# Minibinder trials against a Sarcocystidae CHCH domain-containing protein

The target was a CHCH domain-containing protein from Sarcocystidae.

Target sequence: MASVFEARSSFHDLEQCARVAGPQRWEADCHSARQRALQAAADVMTRECGAYGDAFFQCYRHGFRLEGCQGEKSTMQLLRCQQKVSDRVVSL

Starting binder sequence: MKEIEKLEKQVKKLEKIKKTFIEYMMKNPMSEKAFEIQIELILEIGLHKKLIAIFKEAEKEEKK

Predicted complex (target, then binder):
Amino acid sequence: MASVFEARSSFHDLEQCARVAGPQRWEADCHSARQRALQAAADVMTRECGAYGDAFFQCYRHGFRLEGCQGEKSTMQLLRCQQKVSDRVVSL
Amino acid sequence: MKEIEKLEKQVKKLEKIKKTFIEYMMKNPMSEKAFEIQIELILEIGLHKKLIAIFKEAEKEEKK
């Protein structure tokens, strides 16, 4: 499973491929680099953020009631975590 | 450039889809598929925004 470092490196490779290919060609020419970067980042998100999804799901299974499981809070925690991973991997 | 504009339109479309999907997720049990879709939405938006910035910078350098 990919580390944050590996995911950042994969996005760097994609960015360099896109710079060479240009806006008209990047999607065709950089397909493999794109898929590797997306998979690496998804692996990080699954590892670091999956527990927030599990907590909400486990609560729902016990009560079969969303109102008692703080679904809004759990969803926001998950999304916050996922956004932080994306920012760390893509933006630099 | 037309290609950069296409990417910007795609980002707006993806952000609208993401907002709707978040509203759905707040009211429904998360499935494994929904989790995967959300990951893809977040990453594709970030990816497209980064490439837009890269292509705009390259266009700017070319005109100097």

All structures and binding effects here are model predictions, and experiments might show something different.

## The second helix and its neighbours

Trial 1 replaced three binder residues, Met26Gln, Leu43Ser and Lys50Arg, and predicted affinity fell. Gln26, in the first helix, kept the target's Thr75 but lost Glu72 and Met76. In the second helix, Ser43 only grazed the target's Leu38, Ala41 and Met45, where leucine had packed. Arg50 formed a salt bridge with the target's Glu15 but sat near the like-charged Arg19. The starting binder remained the working design.

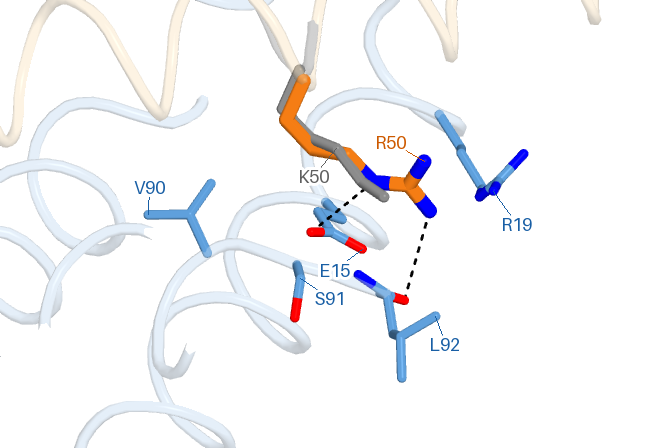
Lys50Arg near the target's Glu15, Arg19 and Val90, with the old side chain gray, the new one orange and target residues blue. In every panel, a dashed line is a polar contact in that particular model; the text goes by what most predictions agree on, which may be fewer bonds.

Trial 2, Pro29Ile, Gly46Ser and Phe55Val, was predicted to be very harmful. No reliable pose emerged, leaving only the old contacts to interpret. Loop residue Pro29 had rested on the target's Tyr60, and Phe55 had covered its Ala18, Gly22, Pro23 and Trp26, a patch that valine may be too small to span.

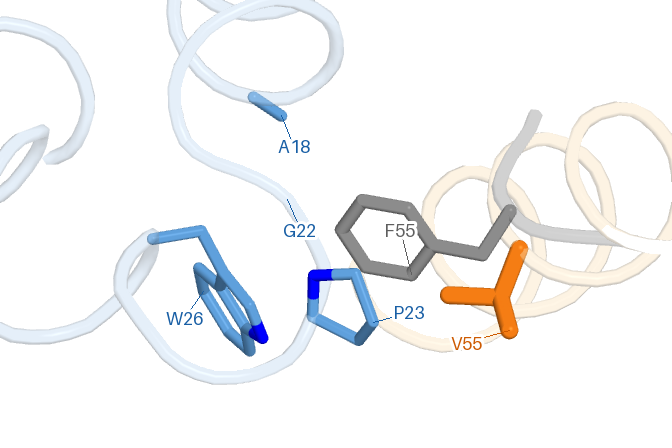
Phe55Val beside the target's Ala18, Gly22, Pro23 and Trp26.

In trial 3, Glu3Asp, Pro29Glu and Ile54Leu lowered predicted affinity. Asp3 still met the target's Pro23 and Gln24, Leu54 still met Glu15 and Arg19, and Glu29 added a backbone hydrogen bond to Tyr60. Small packing losses at the binder's Met25, Met26 and Leu43 may explain the decline.

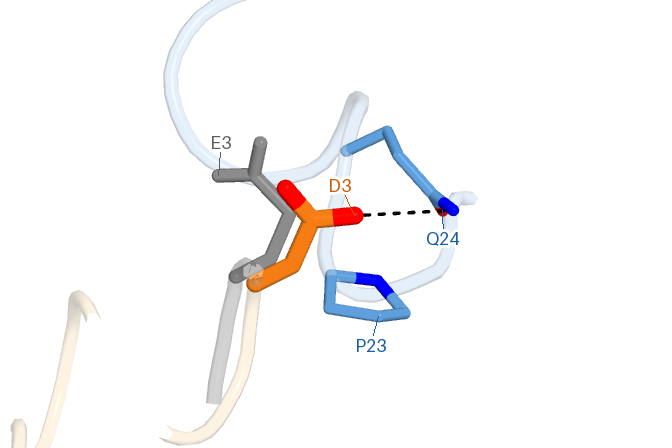
Glu3Asp beside the target's Pro23 and Gln24.

Trial 4 combined Phe35Ser, Gly46Ile and Phe55Ile and was predicted to destabilize the complex severely. The binder could not be placed with confidence. It had lost the aromatic rings that lay against the target's Leu78 and Trp26, while gaining a branched side chain near Val90, where crowding was possible.

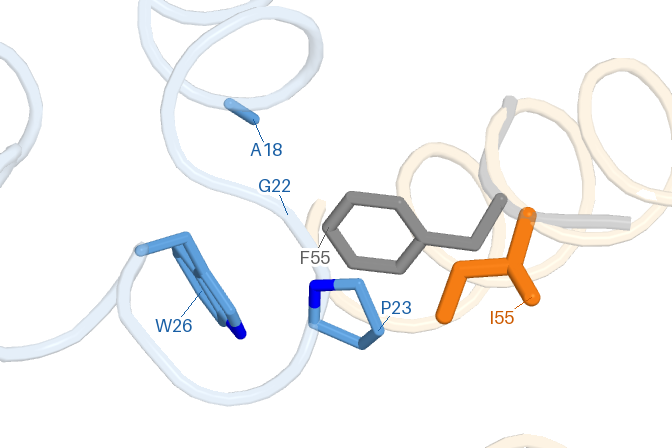
Phe55Ile with the target's Ala18, Gly22, Pro23 and Trp26.

With Leu43Ala, Glu44Arg and Phe55Ser in trial 5, predicted affinity fell sharply. Again there was no dependable pose. Two hydrophobic side chains had shrunk, and Glu44, formerly salt-bridged to the target's Arg34, had become a positive residue likely to repel it.

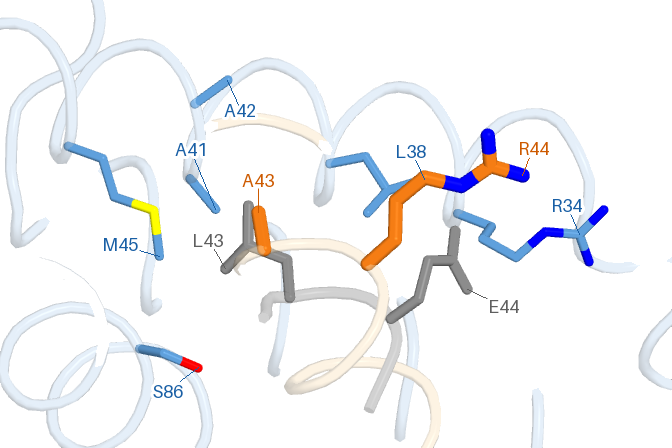
Leu43Ala and Glu44Arg near the target's Arg34, Leu38 and Met45.

## The middle of the interface and its flanks

Trial 6, Phe35Ser, Ile39Gly and Glu40Tyr, raised predicted affinity and became the working design. Position 35 traded packing on the target's Leu78 for a backbone hydrogen bond to Gln82. Gly39 gave up isoleucine's packing on the target's Ala42 and Met45, while Tyr40 reached Leu38 and Ala42 and hydrogen-bonded to Gln39, where glutamate had made no steady contact. Smaller side chains may have let the second helix settle closer, though no replacement was tested alone.

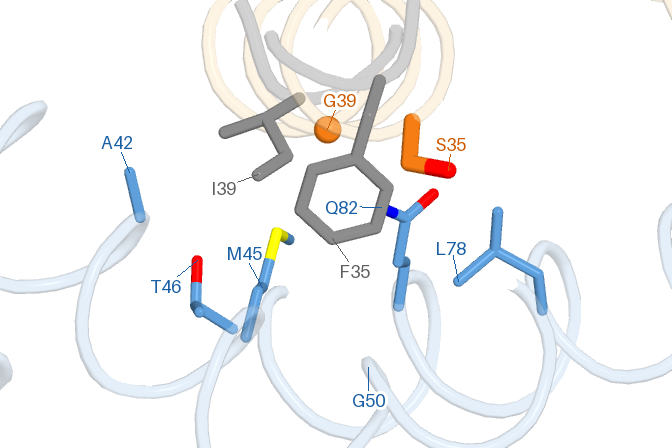
Phe35Ser and Ile39Gly among the target's Ala42, Met45, Leu78 and Gln82.

Trial 7 introduced Ile22Tyr, Met30Asn and Phe55Arg, which were predicted to be strongly harmful. No trustworthy pose was found. Tyrosine may have been too bulky where Ile22 met the target's Leu79, and charged arginine seemed a poor match for the largely nonpolar patch around its Trp26.

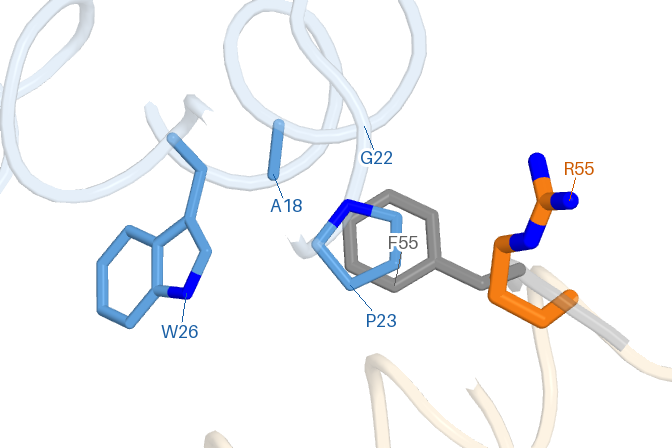
Phe55Arg near the target's Ala18, Gly22, Pro23 and Trp26.

Glu3Leu, Leu43Tyr and Phe55Met, in trial 8, caused a large drop in predicted affinity. The binding position was again uncertain. Tyrosine might not fit leucine's place against the target's Leu38, Ala41 and Met45, and methionine lacked the flat ring that Phe55 had offered Trp26.

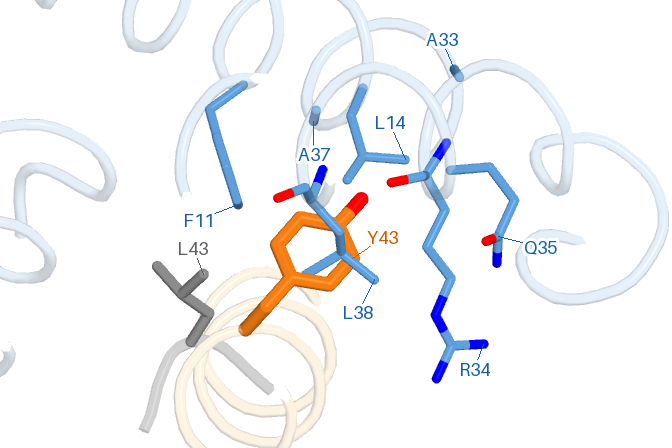
Leu43Tyr, laid onto the earlier design's pose, near the target's Phe11, Leu14, Arg34 and Leu38.

Trial 9, Glu3Lys, Glu32Asp and Leu43Val, was predicted to destabilize the complex. Lys3 kept the target's Pro23 and Gln24, and Asp32 no longer sat close to the like-charged Asp54. Val43 held much of leucine's packing, losing the target's Ser86 but gaining Phe11. These contacts did not clearly explain the result.

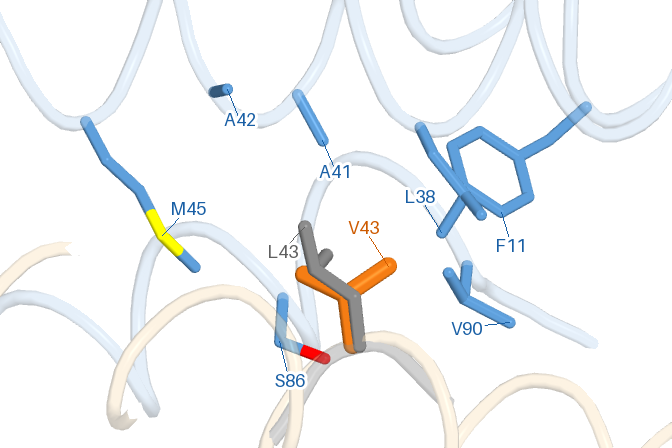
Leu43Val among the target's Phe11, Leu38, Ala41, Met45 and Ser86.

Trial 10 tested Pro29Met, Ile42Lys and Glu44Ile, and predicted affinity plunged. No convincing pose remained. Pro29 had packed against the target's Phe56, Tyr60 and Leu66, and Ile42 against Leu79, Gln82 and Gln83. Burying lysine there could be costly, and Ile44 could not form the salt bridge with the target's Arg34.

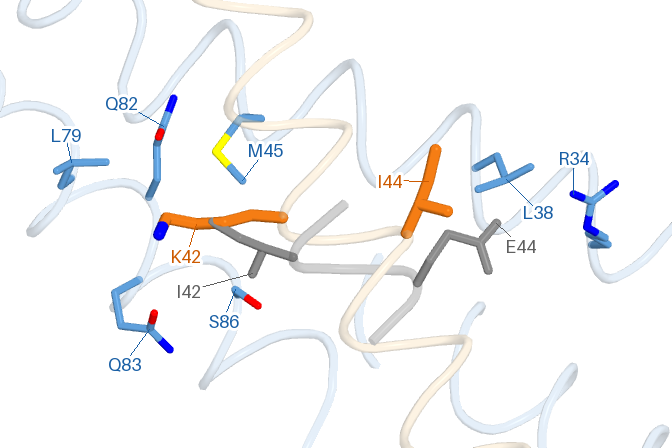
Ile42Lys and Glu44Ile near the target's Arg34, Leu79, Gln82 and Gln83.

## Along the target's last helix

Trial 11, Ile22Val, Gln38Ser and Gly46Ser, was predicted to stabilize the complex and was carried forward as the working design. Val22 preserved the packing on the target's Leu79. Ser38 hydrogen-bonded to the target's Gln82, which glutamine had only brushed. Ser46 hydrogen-bonded to the target's Ser86 and packed on Val90, where glycine had offered little. Short hydroxyl side chains appeared to suit this close approach, suggesting that Gly46Ser was not the main problem in trial 2.

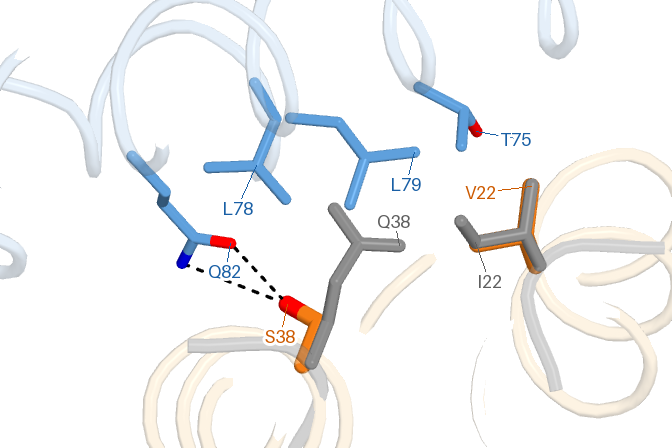
Gln38Ser and Ile22Val beside the target's Thr75, Leu78, Leu79 and Gln82.

In trial 12, Val22Pro, Ser35Asn and His48Tyr were predicted to be harmful. Pro22 added the target's Met76, and Asn35 added Gly50 while keeping the backbone bond to Gln82. Tyr48 packed on the target's Trp26 and hydrogen-bonded to Arg34, both barely reached by histidine. However, the binder's Met26 lost its packing on the target's Glu72, Thr75 and Met76, perhaps because proline distorted the first helix.

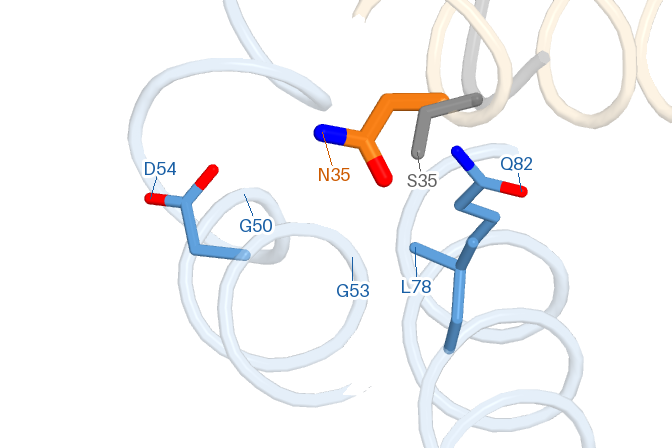
Ser35Asn near the target's Gly50, Leu78 and Gln82.

## The connecting loop and both helices

Trial 13, Lys27Trp, Pro29Trp and Gly39His, lowered predicted affinity greatly. Trp27, like lysine, hardly reached the target's Leu66. Trp29 retained the target's Phe56 but lost proline's contacts with Phe57, Tyr60 and Leu66. His39 gained packing on the target's Ala42, Met45 and Thr46 and a hydrogen bond to Gln82, but these evidently did not compensate, possibly because the loop needed proline's compact, rigid shape.

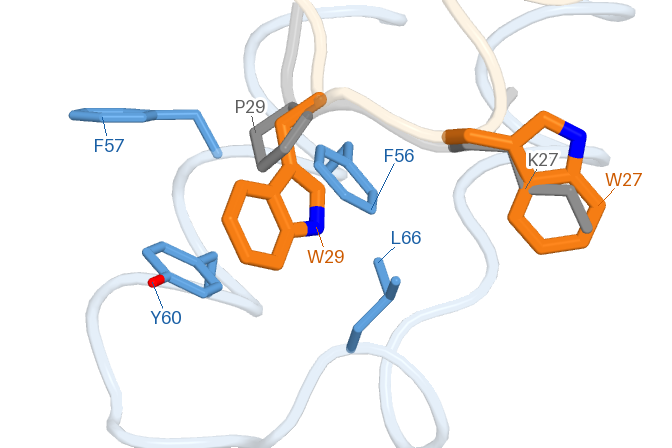
Pro29Trp and Lys27Trp near the target's Phe56, Phe57, Tyr60 and Leu66.

Trial 14 made Lys18Arg, Met26Ile and Phe55Trp, and predicted affinity declined. Position 18 stayed marginal, and Ile26 lost methionine's contact with the target's Met76. Trp55 covered the same patch as phenylalanine and added a hydrogen bond to the backbone of the target's Ala18. The shorter reach at position 26 may have contributed, but the contacts gave no firm cause.

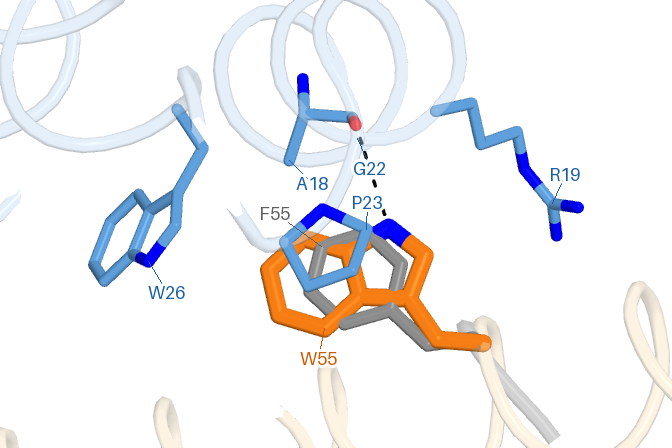
Phe55Trp against the target's Ala18, Gly22, Pro23 and Trp26.

Met30Leu, Leu43Asn and Ala53Arg, in trial 15, were predicted to be helpful and gave a new working design. Leu30 kept the target's Ser74 and Leu78 from methionine's wider footprint. Asn43 gave up the target's Leu38 and Ala41, kept Met45 and hydrogen-bonded to Ser86. Arg53 only skimmed the target's Leu92. The binder's Ser35 gained another bond to the target's Gln82, while its Tyr40 lost Leu38 and Gln39. Well-placed polar bonds may have outweighed the lost packing.

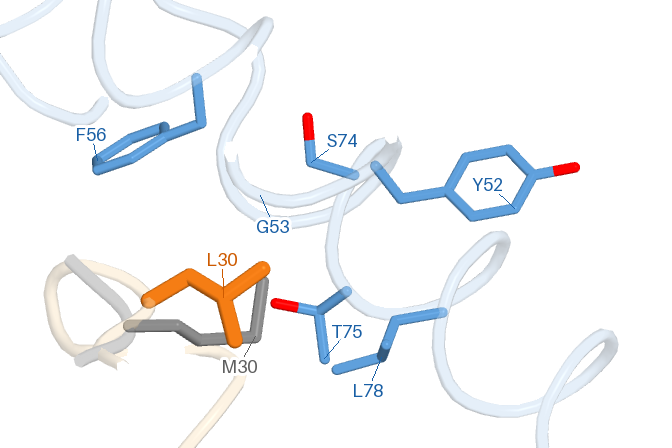
Leu30 replacing Met30 near the target's Phe56, Ser74, Thr75 and Leu78.

Trial 16, Leu30Phe, Leu51Val and Phe55Ala, reduced predicted affinity. Phe30 met the target's Phe56 instead of Ser74 and Leu78, and Val51 still touched Trp26. Ala55 kept only Pro23 from the target patch that phenylalanine had covered. The complex still had a defined pose, so losing that ring could not by itself account for the earlier collapses.

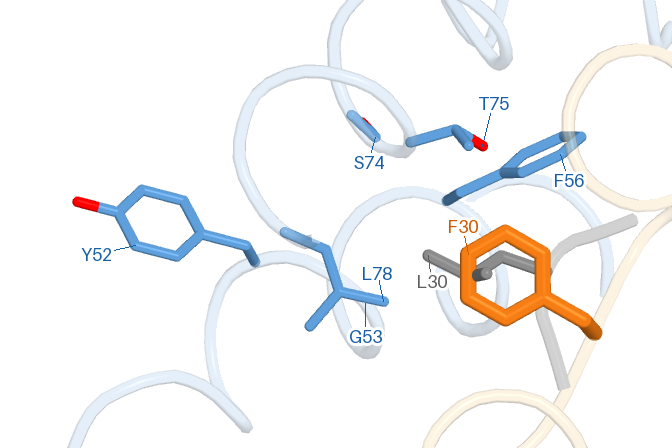
Leu30Phe near the target's Phe56, Ser74 and Leu78.

## What the target wants from a binder

The best design came from trial 15 and carried the replacements of trials 6, 11 and 15. Its predicted binding was far better than the starting binder's, with a confidently modelled interface.

Final binder sequence: MKEIEKLEKQVKKLEKIKKTFVEYMMKNPLSEKASEISGYLINEISLHKKLIRIFKEAEKEEKK

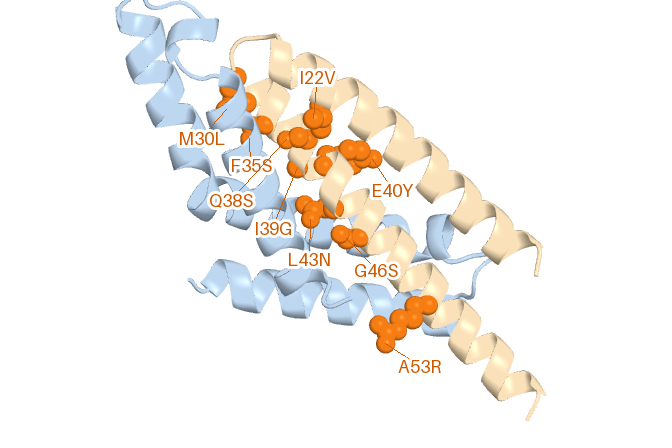
The final complex, with the target pale blue, the binder pale orange and side chains that differ from the start as orange spheres.

The predictions favored short polar side chains along the target's last helix: binder Ser35 and Ser38 facing Gln82, and Asn43 and Ser46 facing Ser86. Glycine at 39 and tyrosine at 40 accompanied them, although Tyr40 did not keep its early contacts.

Around this centre, they favored nonpolar packing by binder Val22, Met26, Pro29, Leu30 and Ile42 on the target surface that includes Phe56, Met76, Leu78 and Leu79. Further along, binder Leu47 rested on the target's Phe11 and Leu14, Leu51 on Trp26, and Phe55 across Ala18, Gly22, Pro23 and Trp26. Binder Glu44 and Lys50 supplied opposite charges for the target's Arg34 and Glu15.

The predictions disfavored every variant that replaced Met26, Pro29, Glu44 or Phe55, as well as those with proline or tyrosine at 22, lysine at 42 or tyrosine at 43. Because replacements always came in groups, these preferences remain inferences about individual positions.